# Designing a minibinder for an ester cyclase

A proline in an aspartate-rich loop marks the binding site on this target, an ester cyclase from Micromonosporaceae. The binder has 67 residues and approaches it with two helices. Every structure and outcome here is computed, so each effect on binding is a plausible estimate rather than a measurement.

Target: MPRMEFAAPVRVRSDTICGAKSFLRGARIMSVKDMEKLDDVGMKAWDDHDLEAWAAIFADKFEWRDDTQPDPLRTKDEAKKYMQAWMTAFPDMRVKTVNRVVTDDAVGAEIEFSGTNSGPMDMGGQRIPPTNKKVKAHATYFTKAKDGKIVEFHSHPNIAELMGQLGISGS

Starting binder: NKKEKKKKIKQLKKDIKNVKANLKKLRKALKRAKKQGNKERAARLEMLIKHSKIFLKYFKRKLKKVQ

In silico complex, binder last:
Amino acid sequence: MPRMEFAAPVRVRSDTICGAKSFLRGARIMSVKDMEKLDDVGMKAWDDHDLEAWAAIFADKFEWRDDTQPDPLRTKDEAKKYMQAWMTAFPDMRVKTVNRVVTDDAVGAEIEFSGTNSGPMDMGGQRIPPTNKKVKAHATYFTKAKDGKIVEFHSHPNIAELMGQLGISGS
Amino acid sequence: NKKEKKKKIKQLKKDIKNVKANLKKLRKALKRAKKQGNKERAARLEMLIKHSKIFLKYFKRKLKKVQ
């Protein structure tokens, strides 16, 4: 049983009558399981370095706020370029979920990303040459979905942790 | 060897120049964000400025070590 009641749908039928689908005509109603699947697709896309699979789970109109970007990302091309920048810096990057909380329209998650900085990084418009250091660092994010697609994504990579492991910060 | 050392020094000096230029752009953008009351953008720009100062120190340290 989900933690939240479904919103009053456009159809009278519910799980007590139909028992089959949470979809209703004219609107898509997500379940916790649907949100878990959406999040799984997104994190698998990062783990597989699959730009198109990542872009495909965003709505046509969305906002992605990331701590490393001064302005929100709003297009699928921008989302692919952001992901590509990470893949360029860490061609062997792996991503796994450490913890998450899921509702019928949102995810809050902690992930671990690991890899070797064998390519250049762009951070805040600054090119950083490859350090060839291995990292195992963390990020958090918040996802909001509507109609089975991401409409809001907030990401918080732990840049201090990353720069420490790269030997950029500290002495 | 001397050839690799000279190449590294030239690149590090270029990196320092680029970081200084980026800091100037970020400080200008921060001033505008504060004037516009855009607190969220201002906070992100302050973070980016903090990171760029770390990069500047990093490149300066590497240059000193190579010289």

Besides that proline, Pro70, the site includes a stretch from Met123 to Pro129 and a hydrophobic patch of Ile159, Met163 and Ile168. Each design mutates the best design so far and is compared with it.

## Design 1

Q: In which direction does R44I shift affinity for the target?

A: Sharply downward, by prediction. In helix 2, binder Arg44 rests against target Pro70, close to the like charge of Arg65. Isoleucine removes that possible repulsion, yet no reliable pose emerges. The acidic loop may prefer a long, positive side chain. The starting binder stays.

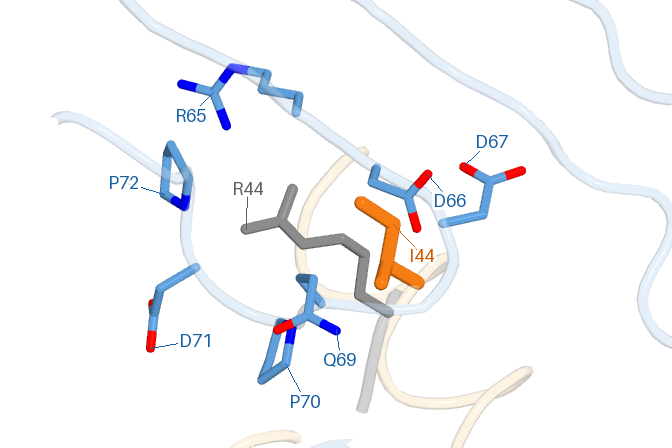
R44I near target Arg65, Asp67 and Pro70, with the old side chain gray, the new one orange and target residues blue. Here and below, any dashes link polar atoms that lie close in one sampled model; the text follows the consensus of the predictions, so the two can differ.

## Design 2

Q: Suppose M47L is introduced. What happens to binding?

A: Little change is predicted. Binder Met47, in helix 2, has no stable target contact. Leucine touches target Asp67, but a hydrocarbon presumably gains little beside a carboxylate. The mutation is not kept.

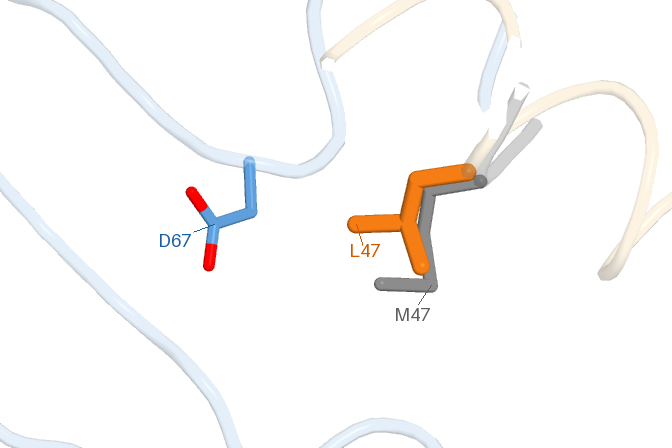
M47L beside target Asp67.

## Design 3

Q: Would V19A+F55L hurt the binder's grip?

A: No, the predicted grip improves, making this the best design so far. In helix 1, Val19 leans on target Gln126, whereas Ala19 hydrogen-bonds to it through the backbone. In helix 2, Leu55 keeps phenylalanine's contacts with target Gln126, Ile128 and Ile168 but loses Met123 and Met163. Smaller side chains may let the helices settle closer, though neither mutation is tested alone.

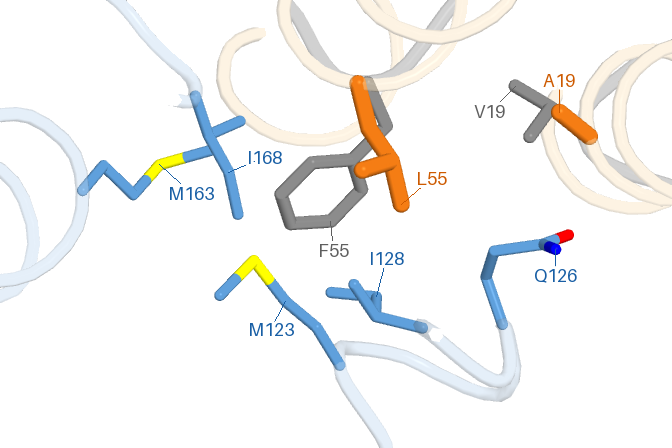
V19A+F55L among target Gln126, Ile128 and Ile168.

## Design 4

Q: Does D15K+E40D+R44Q+L48I strengthen or weaken the complex?

A: It greatly weakens the modelled complex, leaving no dependable pose, and is dropped. Binder Asp15 only grazes the target. However, Glu40 forms a salt bridge with target Arg65, Arg44 now hydrogen-bonds to the Asp66 backbone, and Leu48 covers Thr68 and Pro70. Shortening or reshaping these side chains together may loosen the hold on that loop.

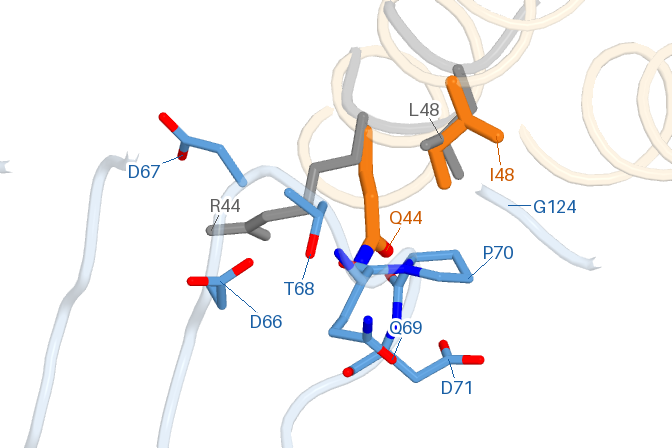
R44Q+L48I, laid onto the earlier pose, near target Asp66, Thr68 and Pro70.

## Design 5

Q: Predict how D15L shifts affinity.

A: Upward; affinity likely rises, and the mutation is carried forward. Asp15, in helix 1, merely brushes target Gln126 and Pro129. Leucine packs against Pro129, whose nonpolar ring plausibly suits it better than a charge. Binder Leu55 also picks up target Met123, while Phe59 leaves Pro129.

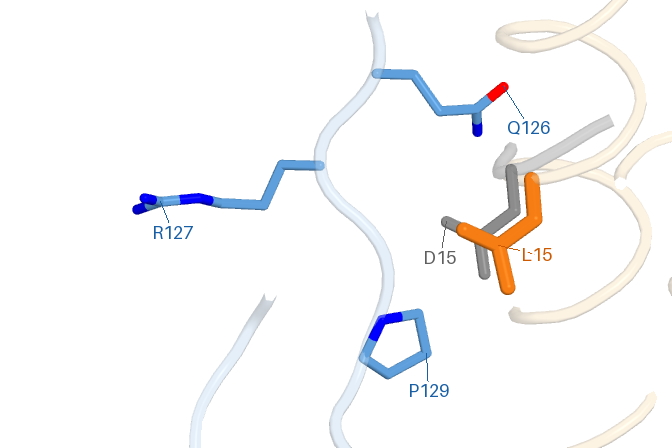
D15L near target Gln126 and Pro129.

## Design 6

Q: What happens to binding if N22R is introduced?

A: It probably weakens, so Asn22 stays. This helix 1 residue hydrogen-bonds to the backbone of target Gly124 and nestles against Gly125. Arginine keeps the bond but loses the packing, suggesting that a compact polar side chain fits this glycine turn better.

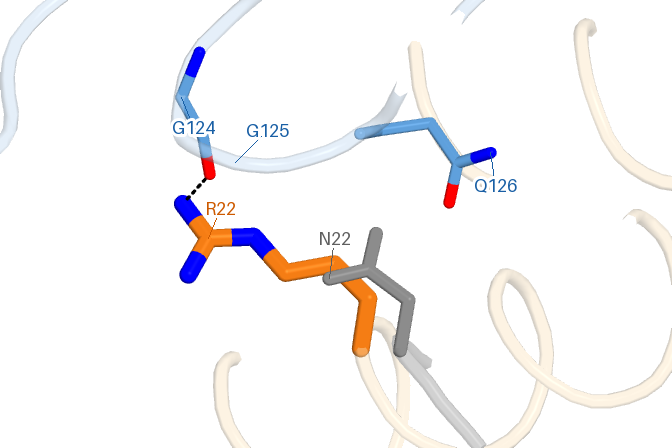
N22R beside target Gly124 and Gly125.

## Design 7

Q: Would L15A+Y58L hurt the binder's grip?

A: Yes, severely in the prediction, and both are discarded. Binder Leu15 covers target Pro129, and Tyr58 lies against Ile168. With both side chains shortened, no convincing pose remains. Lost nonpolar surface is a likely cause, but the blame cannot be divided.

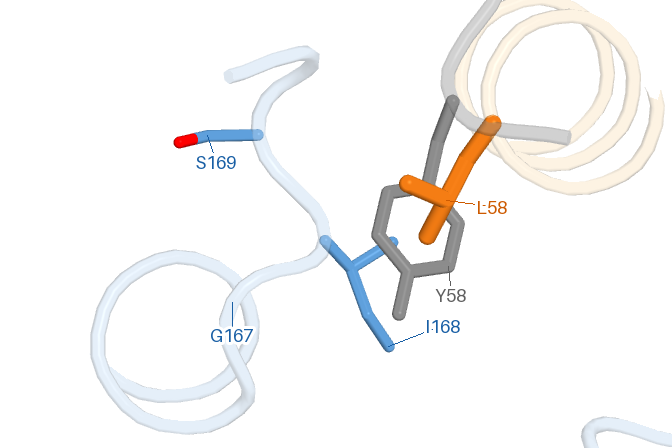
Y58L near target Ile168 and Ser169.

## Design 8

Q: Does R44D+S52Y strengthen or weaken the complex?

A: It is predicted to weaken it greatly, with no trustworthy pose, and is set aside. Binder Arg44 engages target Asp66, Asp67 and Pro70, so aspartate would bring negative charge to an acidic loop. Binder Ser52 sits against target Gly124, where tyrosine may be too bulky. Either could be responsible.

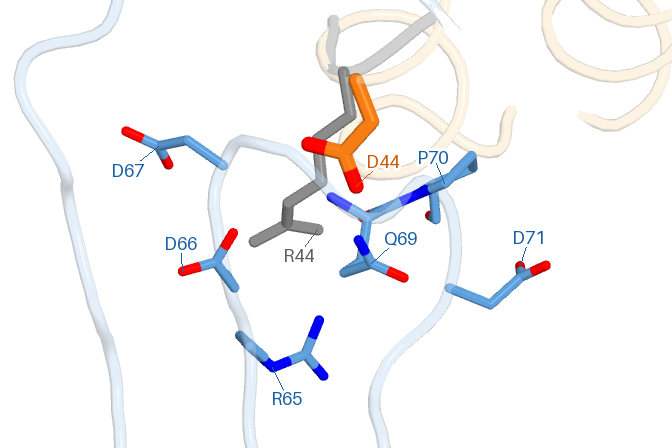
R44D, laid onto the earlier pose, near target Asp66, Asp67 and Pro70.

## Design 9

Q: In which direction does H51N shift affinity?

A: Neither; affinity is likely unchanged, and His51 stays. This helix 2 histidine touches target Ile159 and Met163, while the smaller asparagine reaches only Met163. The Ile159 contact appears dispensable.

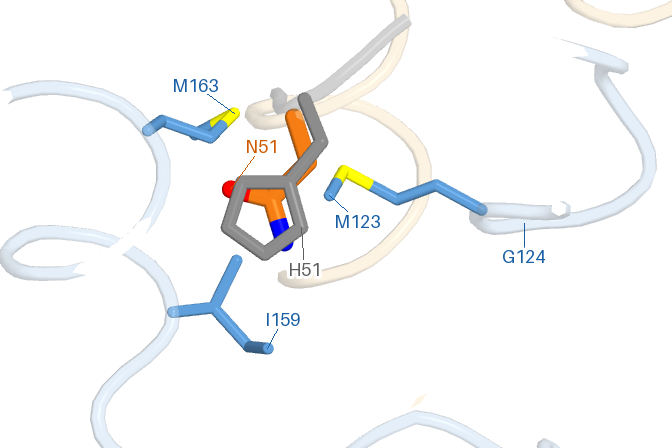
H51N near target Ile159 and Met163.

## Design 10

Q: Suppose L15F+L26A is introduced. What happens to binding?

A: Predicted binding falls steeply, so neither is kept. Phe15 retains target Pro129 and adds Ile128 and a backbone hydrogen bond to Gln126. Ala26, also in helix 1, loses leucine's faint touch on Gly124. Elsewhere, binder Asn22, Leu48 and Leu55 lose target Gly125, Pro70 and Ile128, respectively. The mutations may shift the helices, trading local gains for wider losses.

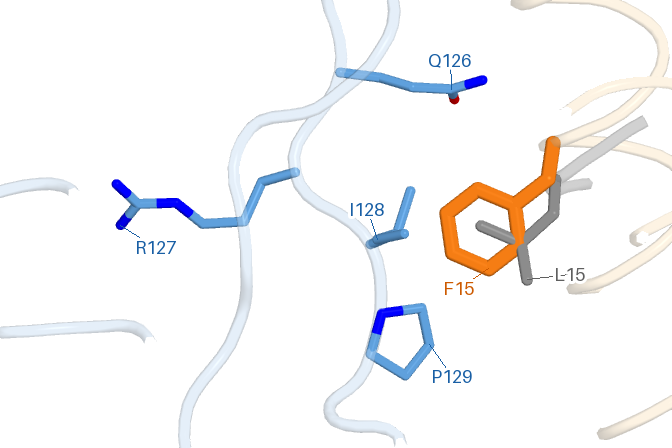
L15F near target Gln126, Ile128 and Pro129.

## Design 11

Q: Would N18E+A29E+H51M+L55F hurt the binder's grip?

A: No, predicted binding holds steady, and the best design so far is unchanged. Position 18 still just skims target Gln126, and position 29 has no stable contact. Met51 keeps target Ile159 and exchanges Met163 for Met123, while Phe55 adds Met163. This hydrophobic patch seems to accept more than one packing arrangement.

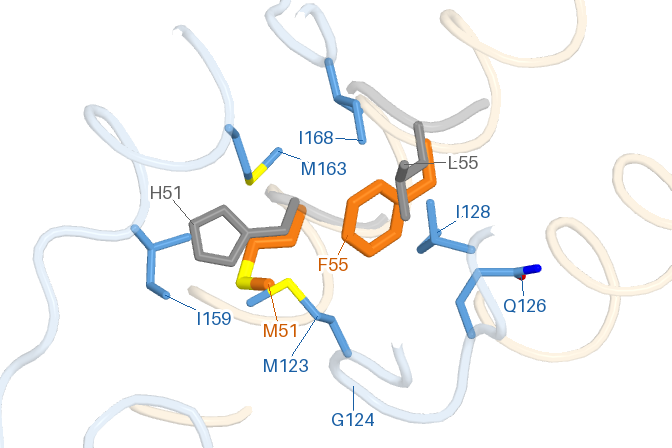
H51M+L55F among target Met123, Ile159 and Met163.

## Design 12

Q: Does E40A+R41K+Y58L+R61F strengthen or weaken the complex?

A: It weakens the modelled complex drastically, giving no credible pose, and is dropped. Binder Glu40 and Arg41 form salt bridges with target Arg65 and Asp71. Further along helix 2, Tyr58 contacts target Ile168 and Arg61 hydrogen-bonds to the Ser169 backbone. Alanine and phenylalanine cannot replace those polar side-chain bonds, so both ends of the interface may suffer.

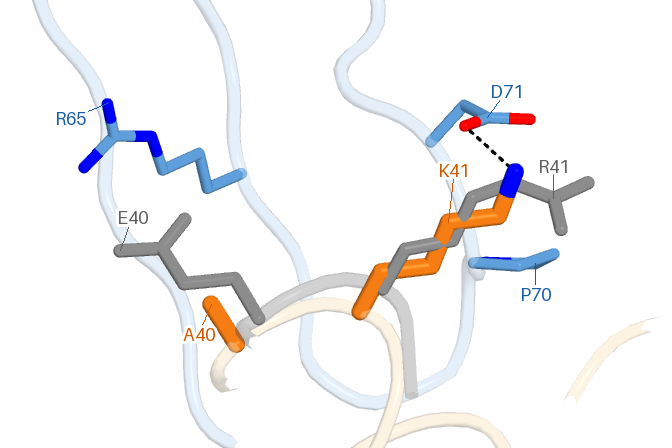
E40A+R41K near target Arg65, Pro70 and Asp71.

## Design 13

Q: Predict how N22L shifts affinity.

A: Downward; affinity likely drops a long way, so Asn22 stays. Leucine resembles asparagine in size, but its side chain cannot hydrogen-bond to target Gly124. It leaves Gly125 for Gln126, and binder Leu45 loses target Pro70. Since arginine keeps the bond and costs less, that bond probably matters.

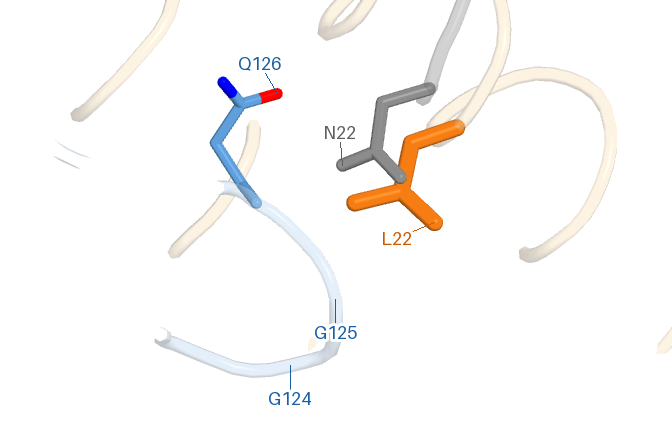
N22L near target Gly124, Gly125 and Gln126.

## Design 14

Q: What happens to binding if L48F+I54M+L55G+Y58H is introduced?

A: It probably weakens greatly; no reliable pose appears, and the set is discarded. Binder Leu48 fits against target Pro70 and Gly124, while Ile54, Leu55 and Tyr58 all meet Ile168. Phenylalanine may crowd the first site, and glycine removes a central side chain and tends to destabilize helices. The individual effects are unresolved.

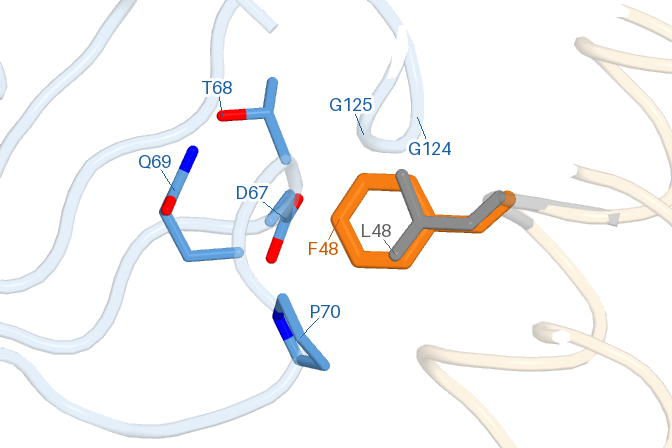
L48F near target Pro70 and Gly124.

## Design 15

Q: Would N22Q+E40R+L48Q+L55Y hurt the binder's grip?

A: Yes, the predicted grip is far weaker, with no dependable pose, and none is kept. Arg40 would face the like charge of target Arg65, and Gln22 lengthens the side chain that bonds to Gly124. Gln48 and Tyr55 bring polar groups toward target Pro70 and Ile128. Any of these could contribute.

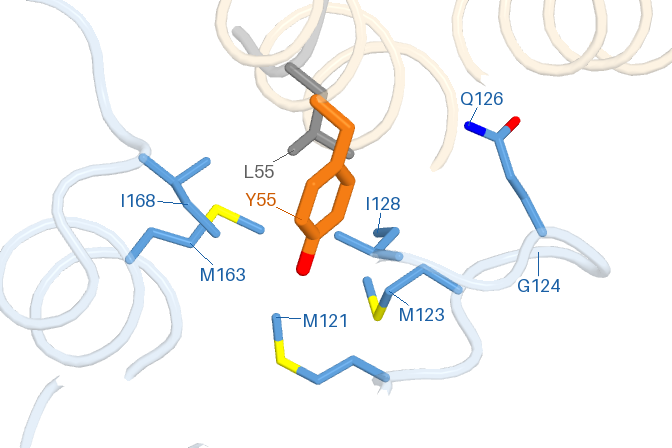
L55Y among target Met123, Ile128 and Ile168.

## Design 16

Q: Does N18D+L45F+S52N+K62R strengthen or weaken the complex?

A: It strengthens the modelled complex and is carried forward. Where Ser52 touches target Gly124, Asn52 hydrogen-bonds to the Met123 backbone. Phe45 keeps leucine's contact with Pro70, position 18 still grazes Gln126, and position 62 has no stable contact. Binder Arg44 also gains a salt bridge with target Asp67. The new polar bonds may explain the gain, but no mutation is isolated.

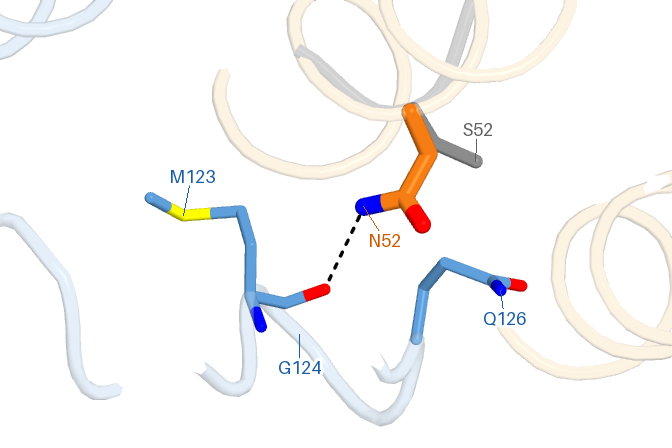
S52N near target Met123 and Gly124.

## What this target wants

Design 16 is the best overall. It carries D15L+N18D+V19A+L45F+S52N+F55L+K62R, and its predicted binding is far better than the starting binder's, with a confidently modelled interface.

Final binder: NKKEKKKKIKQLKKLIKDAKANLKKLRKALKRAKKQGNKERAARFEMLIKHNKILLKYFKRRLKKVQ

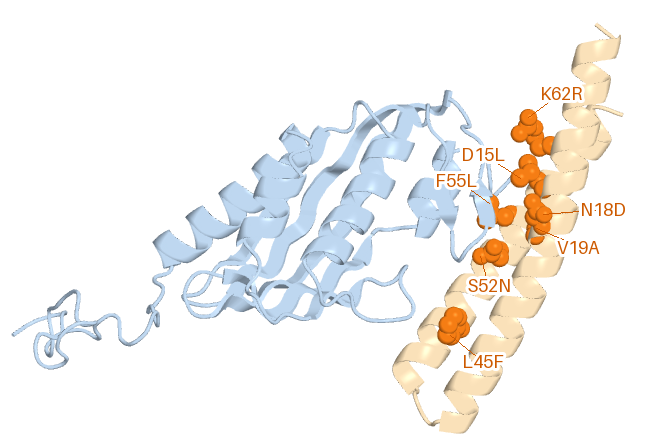
The final complex, with the target pale blue, the binder pale orange and side chains that differ from the start as orange spheres.

At the target's Pro70 loop, the predictions favor complementary charges: binder Glu40 for Arg65, Arg41 for Asp71 and Arg44 for Asp67. Nonpolar side chains at binder positions 45 and 48 cover the proline. Of these five positions, only 44 is tested alone.

Along the target's Met123 to Pro129 stretch, they favor binder Leu15 against Pro129 and a compact hydrogen-bond donor, Asn22, at Gly124. Ala19 and Asn52 also form hydrogen bonds there, though each arrives with other mutations. Around target Met163 and Ile168, they favor nonpolar packing from binder Ile54, Leu55 and Tyr58, with Arg61 bonding to nearby backbone. Positions 47 and 51 appear tolerant.

The predictions argue against replacing Arg44, or putting leucine or arginine at position 22. Less certainly, since the evidence comes from combined mutations, they also disfavor altering Glu40 or Leu48 and shrinking Leu15 or Tyr58.